# Antibody mutations against a KTSC domain-containing protein

The target is a KTSC domain-containing protein from Alicyclobacillus, possibly a single domain of it.

Target sequence: MEGKETVLFSDYGIEIIRKRDAIYIRYDAGEIVPRFVESRITEEEFYKAIKSPQDAYEVILSIQERESNP

The binder is an antibody Fv, with its heavy and light chains each numbered sequentially.

Starting sequences: VH: EVQLQQSGPGLVKPSQTLSLTCAISGDSVSSIAIIWNWIRQSPSRGLEWLGRTRYLRRWRNDYAVSVKSRITINPDTSKNQFSLQLNSVTPEDTAVYYCARRPNGSESKEDEVGKVVWGQGTMVTVSS VL: QAVVTQPASVSGSPGQSITISCTGTSSDVRILDYVSWYQQHPGKAPKLIIYEVSKRPSGISYRFSGSKSGNTASLTISGLQAEDEANYYCSSYVKQRSFGGGTKVTVL

In silico complex, binder last:
Amino acid sequence: MEGKETVLFSDYGIEIIRKRDAIYIRYDAGEIVPRFVESRITEEEFYKAIKSPQDAYEVILSIQERESNP
Amino acid sequence: EVQLQQSGPGLVKPSQTLSLTCAISGDSVSSIAIIWNWIRQSPSRGLEWLGRTRYLRRWRNDYAVSVKSRITINPDTSKNQFSLQLNSVTPEDTAVYYCARRPNGSESKEDEVGKVVWGQGTMVTVSS
Amino acid sequence: QAVVTQPASVSGSPGQSITISCTGTSSDVRILDYVSWYQQHPGKAPKLIIYEVSKRPSGISYRFSGSKSGNTASLTISGLQAEDEANYYCSSYVKQRSFGGGTKVTVL
């Protein structure tokens, strides 16, 4: 049970996973080669991200903006 | 089958702007989940990633720190191409320049990860 | 200054295994978390053969494998063949993508 994660969603290039009490999105942030990164998201971001590929990428854009301007 | 055809001058004078174009066939420059890159390679500095553009409802560009003040990557949807402009060049910018198409990857869909398509390369010499 | 370093050359005989090292220039081992490897034949564009240390893209031979230990990532080519003679570049990412100086592999 310890350290396990549960995949909540996996489609169109993303995975959304639960680790204990937090939700994360895993996506490709790479430029010329894949670089899969994992970022914490809110429930609102989770529900938006699973609606469509466009919505998922909008969530990713907002994550990238907040991580470059903490 | 996707192909990238590069064009642009092979000789540029110092202080001028280097300008290259990458024409795309078999795909659209605005395809979702595609990353359009410029890379260069020189004997003295080896391989260098320069920057990328990608379309997700709007164009999003990222540039290498070493060239960030001088570089612009411009998509052109009407011509289905993307270009590189590098301002204020010096002999240090002499290199073979490549454009490359990389599909965004997924851990659950590994088939797309290795399908990078490269342009043919353009040798650019910066000299008086 | 280079983020990672590689040996200038490595050689081996057909059928043997060779290993190419990619060593971080700092003690921050995170520079190796996103190591990738490229093969480049003369006059050709680079080709990705390994990403994220050990992952092999579709279509890349099982003879190519990647690993890391401590401050060094490694590319191993087993069953060496004449076509493996090329330059090999490792690449790392911390804040941006950087490349090693390359290793020329010679098949004896």

The site centers on a target loop, Ala29 to Pro34, flanked by strand residues including Asp28, Arg35 and Phe36. A nearby helix contributes Gln54, Tyr57, Glu58 and Leu61.

All structures and binding effects here come from a prediction model, not from laboratory tests. Each mutant is compared with the parent sequence, meaning the best design so far.

## Heavy N104L

Does heavy N104L affect how the antibody binds?

Result: It seems to, as predicted binding improves greatly. In CDR-H3, heavy Asn104 only grazes target Asp28 and Tyr57, whereas leucine packs against both. A nonpolar side chain probably suits the tyrosine ring better than an amide does, even though some hydrogen bonds to the target loop disappear. This mutant becomes the parent sequence.

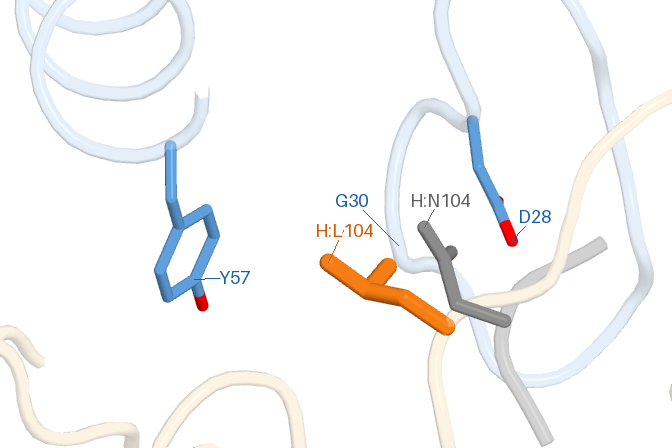
Heavy N104L, with the old side chain in gray, the new one in orange, and target Asp28, Gly30 and Tyr57 in blue. Each close-up shows one of several predicted models, with close polar atoms joined by dashes; some don't hold up in repeat predictions, and the text doesn't count them.

## Heavy L104T

Is the heavy L104T mutant a stronger binder?

Result: No, it is predicted to be weaker. Threonine hydrogen-bonds to target Tyr57 but gives up leucine's packing on that residue and Asp28. The polar contact apparently cannot repay the lost nonpolar bulk, and leucine stays.

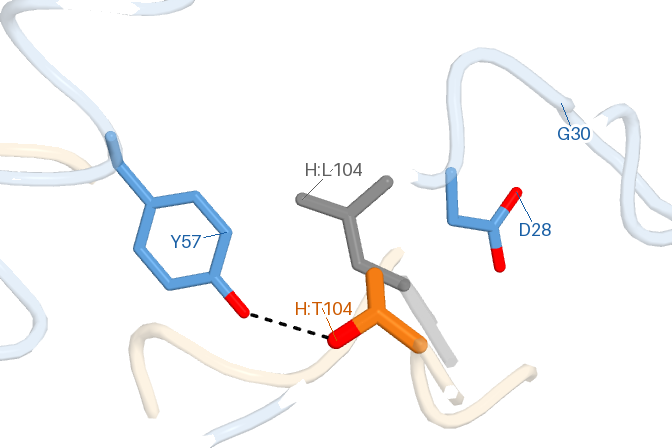
Heavy L104T beside target Asp28, Gly30 and Tyr57.

## Heavy R60H/L104G

Is heavy R60H/L104G positive, negative or null for affinity?

Result: Negative, the model suggests. In CDR-H2, histidine keeps heavy Arg60's packing on target Leu61 but loses its salt bridge to Glu65. Glycine at heavy 104 hardly reaches target Asp28, and neighboring heavy Gly105 loses its backbone hydrogen bond to that residue. Either mutation could be responsible, and neither is kept.

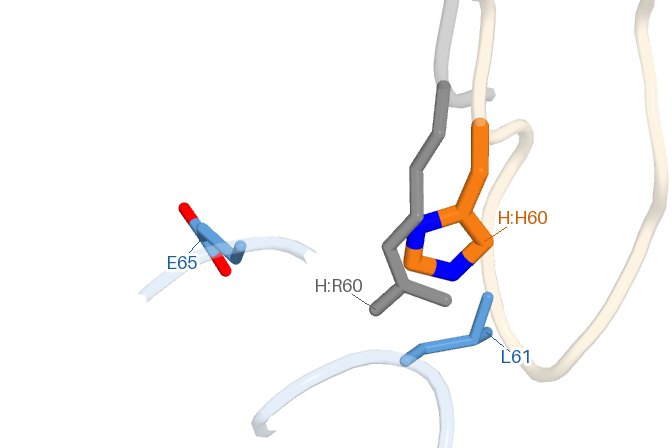
Heavy R60H near target Leu61 and Glu65.

## Heavy R102S

Does heavy R102S change binding?

Result: It appears to, with predicted binding weakening sharply. Heavy Arg102, in CDR-H3, forms a salt bridge with target Asp28, hydrogen-bonds to the Glu31 backbone and packs on Ile32. Serine keeps the hydrogen bond but loses the other contacts, suggesting that arginine's charge and reach both matter. Arginine stays.

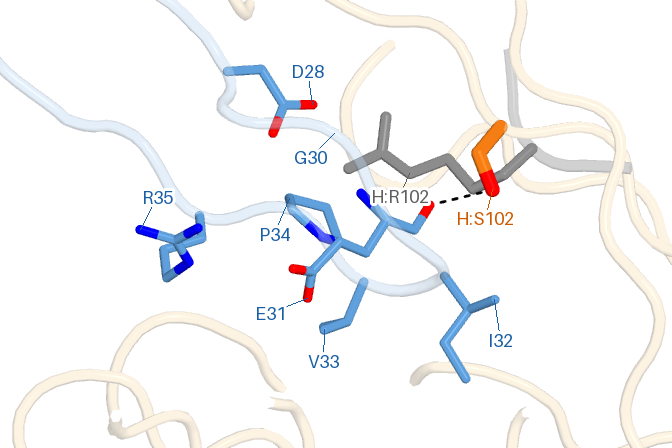
Heavy R102S with target Asp28 and the stretch from Gly30 to Arg35.

## Heavy P103E/L104A

Does the heavy P103E/L104A mutant bind more strongly?

Result: No, it is modelled as much weaker. Heavy Pro103 brushes target Asp28, while glutamate finds no steady partner. Alanine at heavy 104 loses leucine's packing on target Asp28 and Tyr57. Lost bulk, a looser CDR-H3 and added negative charge near Asp28 could all contribute. The pair is dropped.

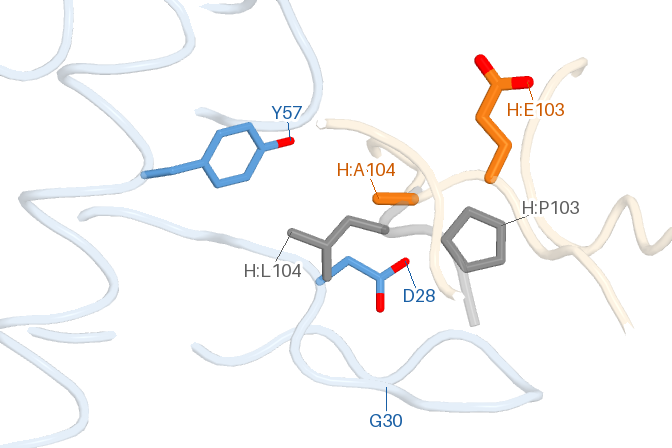
Heavy P103E/L104A near target Asp28, Gly30 and Tyr57.

## Heavy R58H/R102P

How does heavy R58H/R102P rate for affinity?

Result: Strongly negative in the prediction. Histidine at heavy 58, in CDR-H2, loses the salt bridge to target Glu65. Proline at heavy 102 still packs on target Ile32 but lacks arginine's bonds to Asp28 and Glu31, and the antibody shifts on the target. This fits the serine result, though the two mutations cannot be separated. Both are discarded.

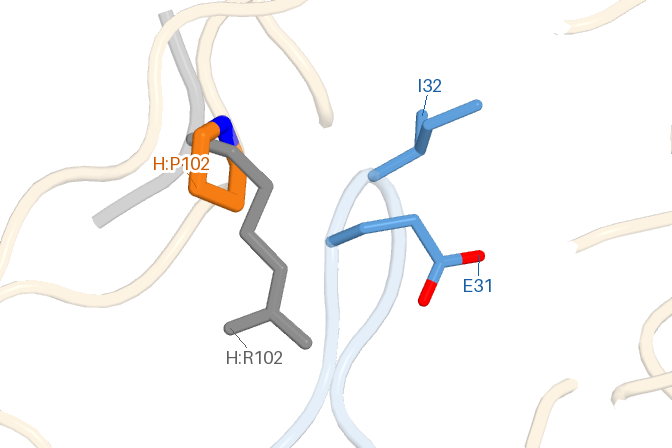
Heavy R102P near target Glu31 and Ile32, with the old binder laid onto the new pose.

## Heavy A33D/R60N

Does heavy A33D/R60N affect binding?

Result: It seems to, as computed binding weakens. In CDR-H1, heavy Ala33 lightly touches target Tyr57, while aspartate makes no lasting contact. Asparagine at heavy 60 packs on target Tyr57, giving up arginine's contacts with Leu61 and Glu65. Both mutations make the antibody more negative, which may suit this acidic site poorly. Neither is kept.

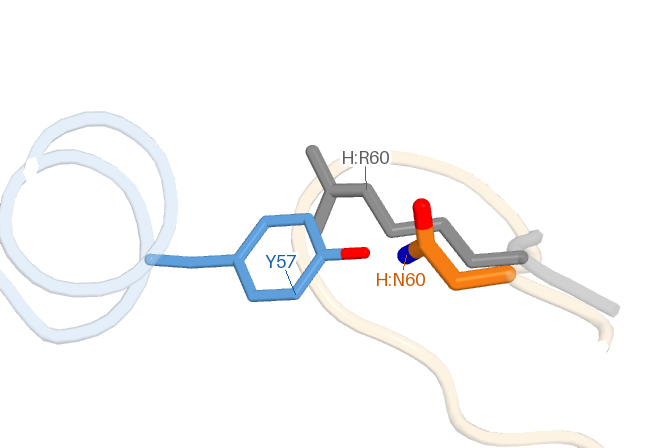
Heavy R60N near target Tyr57, with the old binder laid onto the new pose.

## Heavy L56W/R102Y

Is the heavy L56W/R102Y mutant a stronger binder?

Result: No, it is predicted to be far weaker. In the parent sequence, heavy Leu56 of CDR-H2 rests on target Tyr57, Glu58 and Leu61. Tryptophan might crowd that helix, and tyrosine at heavy 102 cannot replace the salt bridge to target Asp28. The model finds no reliable placement for this mutant, so its contacts are unknown. It is dropped.

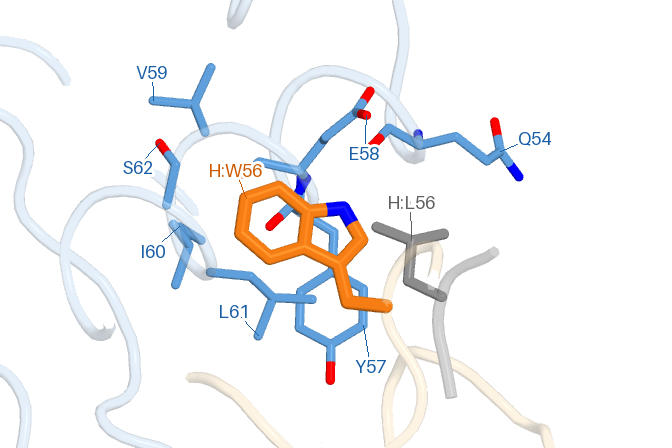
Heavy L56W near target Gln54, Tyr57, Glu58 and Leu61, with the mutant laid onto the earlier design's pose.

## Heavy R102I/light Y51M

Is heavy R102I/light Y51M positive, negative or null for affinity?

Result: Very negative, by the model's estimate. Isoleucine removes the charge that pairs with target Asp28, and methionine removes a light framework ring that packs on target Pro34. The binding arrangement becomes too uncertain to read new contacts or divide the blame. The parent sequence stands.

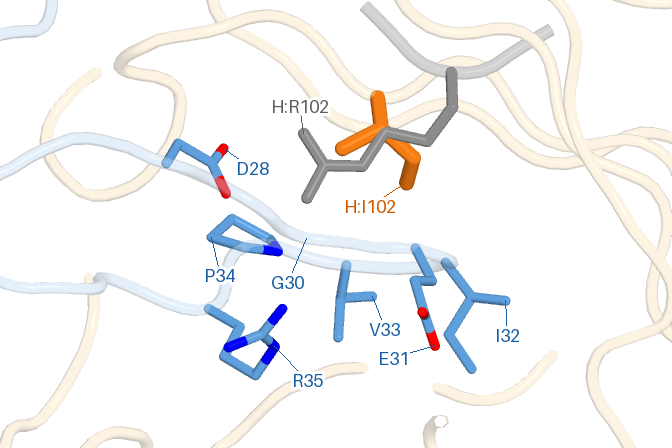
Heavy R102I with target Asp28 and the stretch from Gly30 to Arg35.

## Heavy D111E/light I31G

Does heavy D111E/light I31G alter binding?

Result: It appears to, as predicted binding improves. Neither heavy 111 in CDR-H3 nor light 31 in CDR-L1 steadily touches the target, before or after, and light Arg97 even loses its salt bridge to target Glu31. The contacts do not explain the gain, though an effect on loop shape is possible. Both mutations enter the parent sequence.

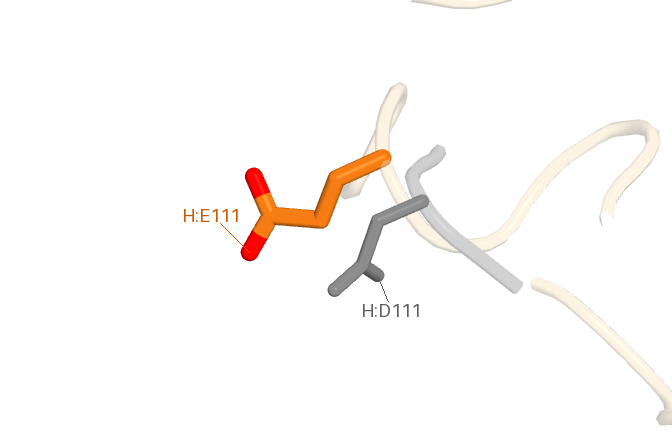
Heavy D111E, with no target residue close enough to draw.

## Heavy L104G/light Y51F

Does the heavy L104G/light Y51F mutant bind more strongly?

Result: No, it is expected to bind much more weakly. Phenylalanine at light 51 preserves tyrosine's packing on target Pro34 and Phe36, whereas glycine at heavy 104 loses hold of Asp28 and Tyr57. The missing leucine is the likelier cause, although the lost hydroxyl may also matter. Neither mutation is kept.

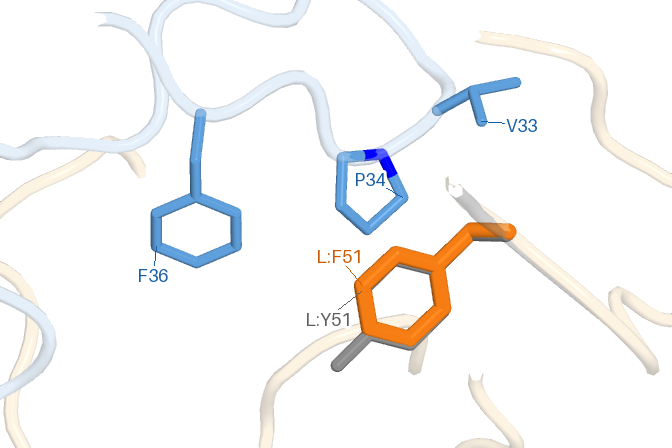
Light Y51F near target Val33, Pro34 and Phe36, with the old binder laid onto the new pose.

## Light Y93L

How does light Y93L rate for affinity?

Result: Null, most likely, with predicted binding about the same. In CDR-L3, light Tyr93 packs on target Glu31 and Arg35 and hydrogen-bonds to the latter. Leucine keeps only the packing on Arg35, so the other contacts seem dispensable. With no gain, tyrosine stays.

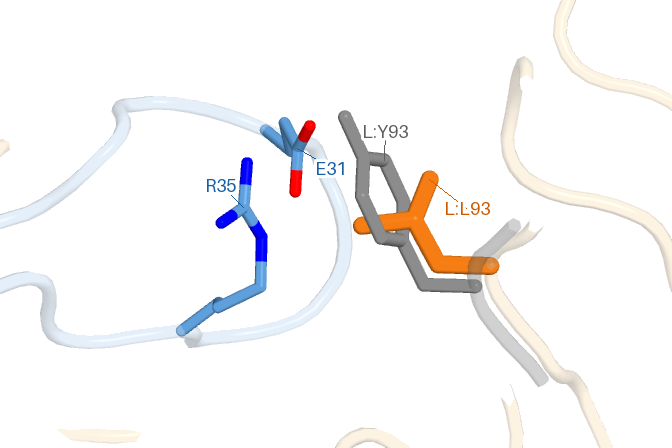
Light Y93L beside target Glu31 and Arg35.

## Heavy R54M

Does heavy R54M affect binding?

Result: It seems to, as modelled binding weakens greatly. Heavy Arg54, in CDR-H2, only skims target Leu61, and methionine has no steady contact, so direct contacts explain little. Elsewhere, heavy Ile35 and Arg52 let go of target Gly30, and heavy Trp49 leaves target Ile32. The arginine may support its neighbors or supply useful positive charge, and it stays.

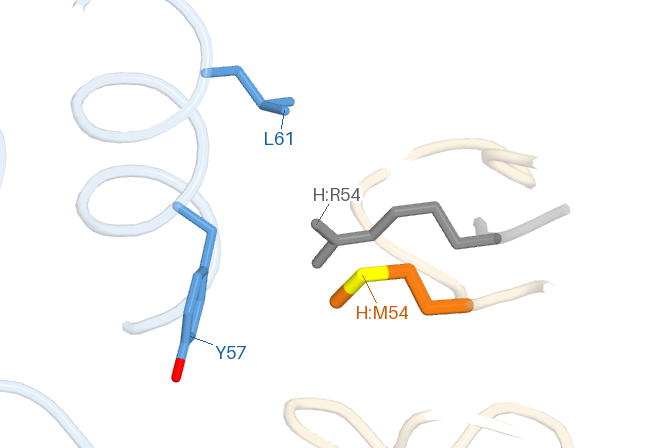
Heavy R54M near target Tyr57 and Leu61.

## Light V29T/R97L

Is the light V29T/R97L mutant a stronger binder?

Result: No, it is predicted to be weaker. Light 29, in CDR-L1, makes no steady target contact as valine or threonine. Light 97, in CDR-L3, packs on target Val33 as either arginine or leucine. The contacts leave the decline unexplained, and the pair is dropped.

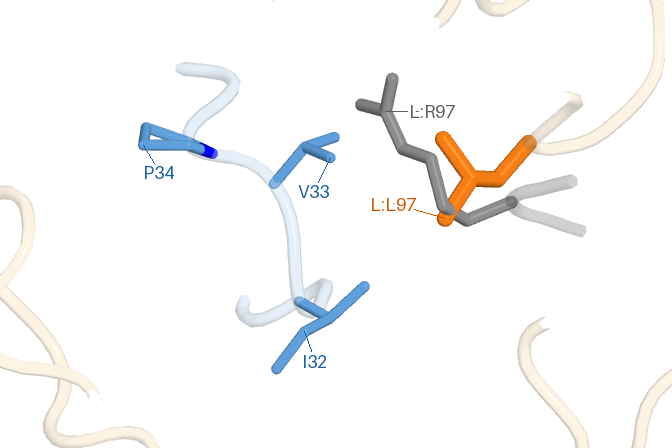
Light R97L near target Ile32, Val33 and Pro34.

## Heavy R102G

Is heavy R102G positive, negative or null for affinity?

Result: Strongly negative, the model indicates. Glycine removes the side chain that pairs with target Asp28 and lies along Gly30, Glu31 and Ile32. The model can no longer place the antibody with confidence, suggesting that this arginine anchors the interface. It stays.

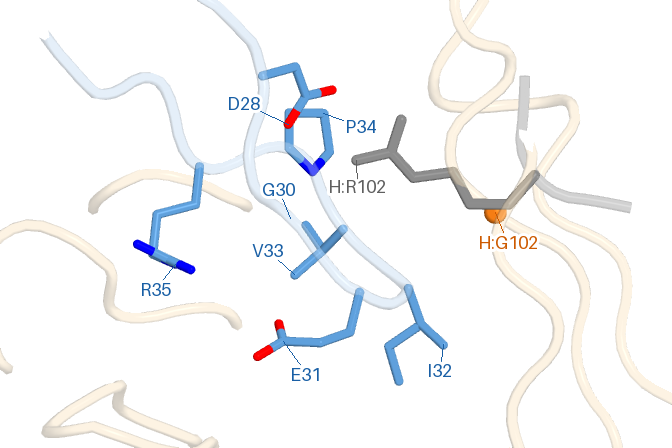
Heavy R102G with target Asp28 and the stretch from Gly30 to Arg35.

## The best design

The best design carries heavy N104L/D111E and light I31G. It is predicted to bind far better than the starting antibody, with a confidently modelled interface.

Final sequences: VH: EVQLQQSGPGLVKPSQTLSLTCAISGDSVSSIAIIWNWIRQSPSRGLEWLGRTRYLRRWRNDYAVSVKSRITINPDTSKNQFSLQLNSVTPEDTAVYYCARRPLGSESKEEEVGKVVWGQGTMVTVSS VL: QAVVTQPASVSGSPGQSITISCTGTSSDVRGLDYVSWYQQHPGKAPKLIIYEVSKRPSGISYRFSGSKSGNTASLTISGLQAEDEANYYCSSYVKQRSFGGGTKVTVL

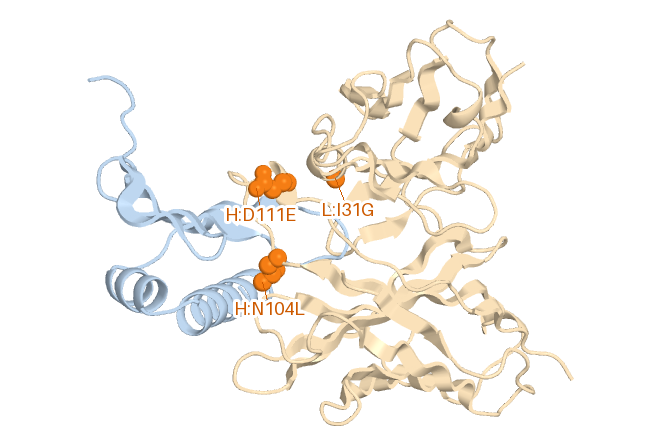
The final complex, with the target in pale blue, the binder in pale orange and side chains that differ from the start as orange spheres.

## What does this target want from a binder?

The predictions favor a long, positive side chain at heavy 102, where arginine pairs with target Asp28 and follows the loop. At heavy 104 they favor nonpolar bulk, with leucine covering target Asp28 and Tyr57. They also favor arginine at heavy 54, despite its slight contact, and the heavy Glu111/light Gly31 pair, for unclear reasons.

Around this core, the modelled interface sets heavy Leu56 against the target helix, heavy Arg57 and Arg60 against its acidic residues, heavy Trp49 against target Ile32, and light Tyr51 against target Pro34 and Phe36. None of these is tested alone. Light 93 accepts either tyrosine or leucine.

The predictions argue against replacing heavy Arg102 or putting a small or polar residue at heavy 104. They also counsel caution in removing positive charge near this acidic site, since every mutant that loses an arginine fares worse.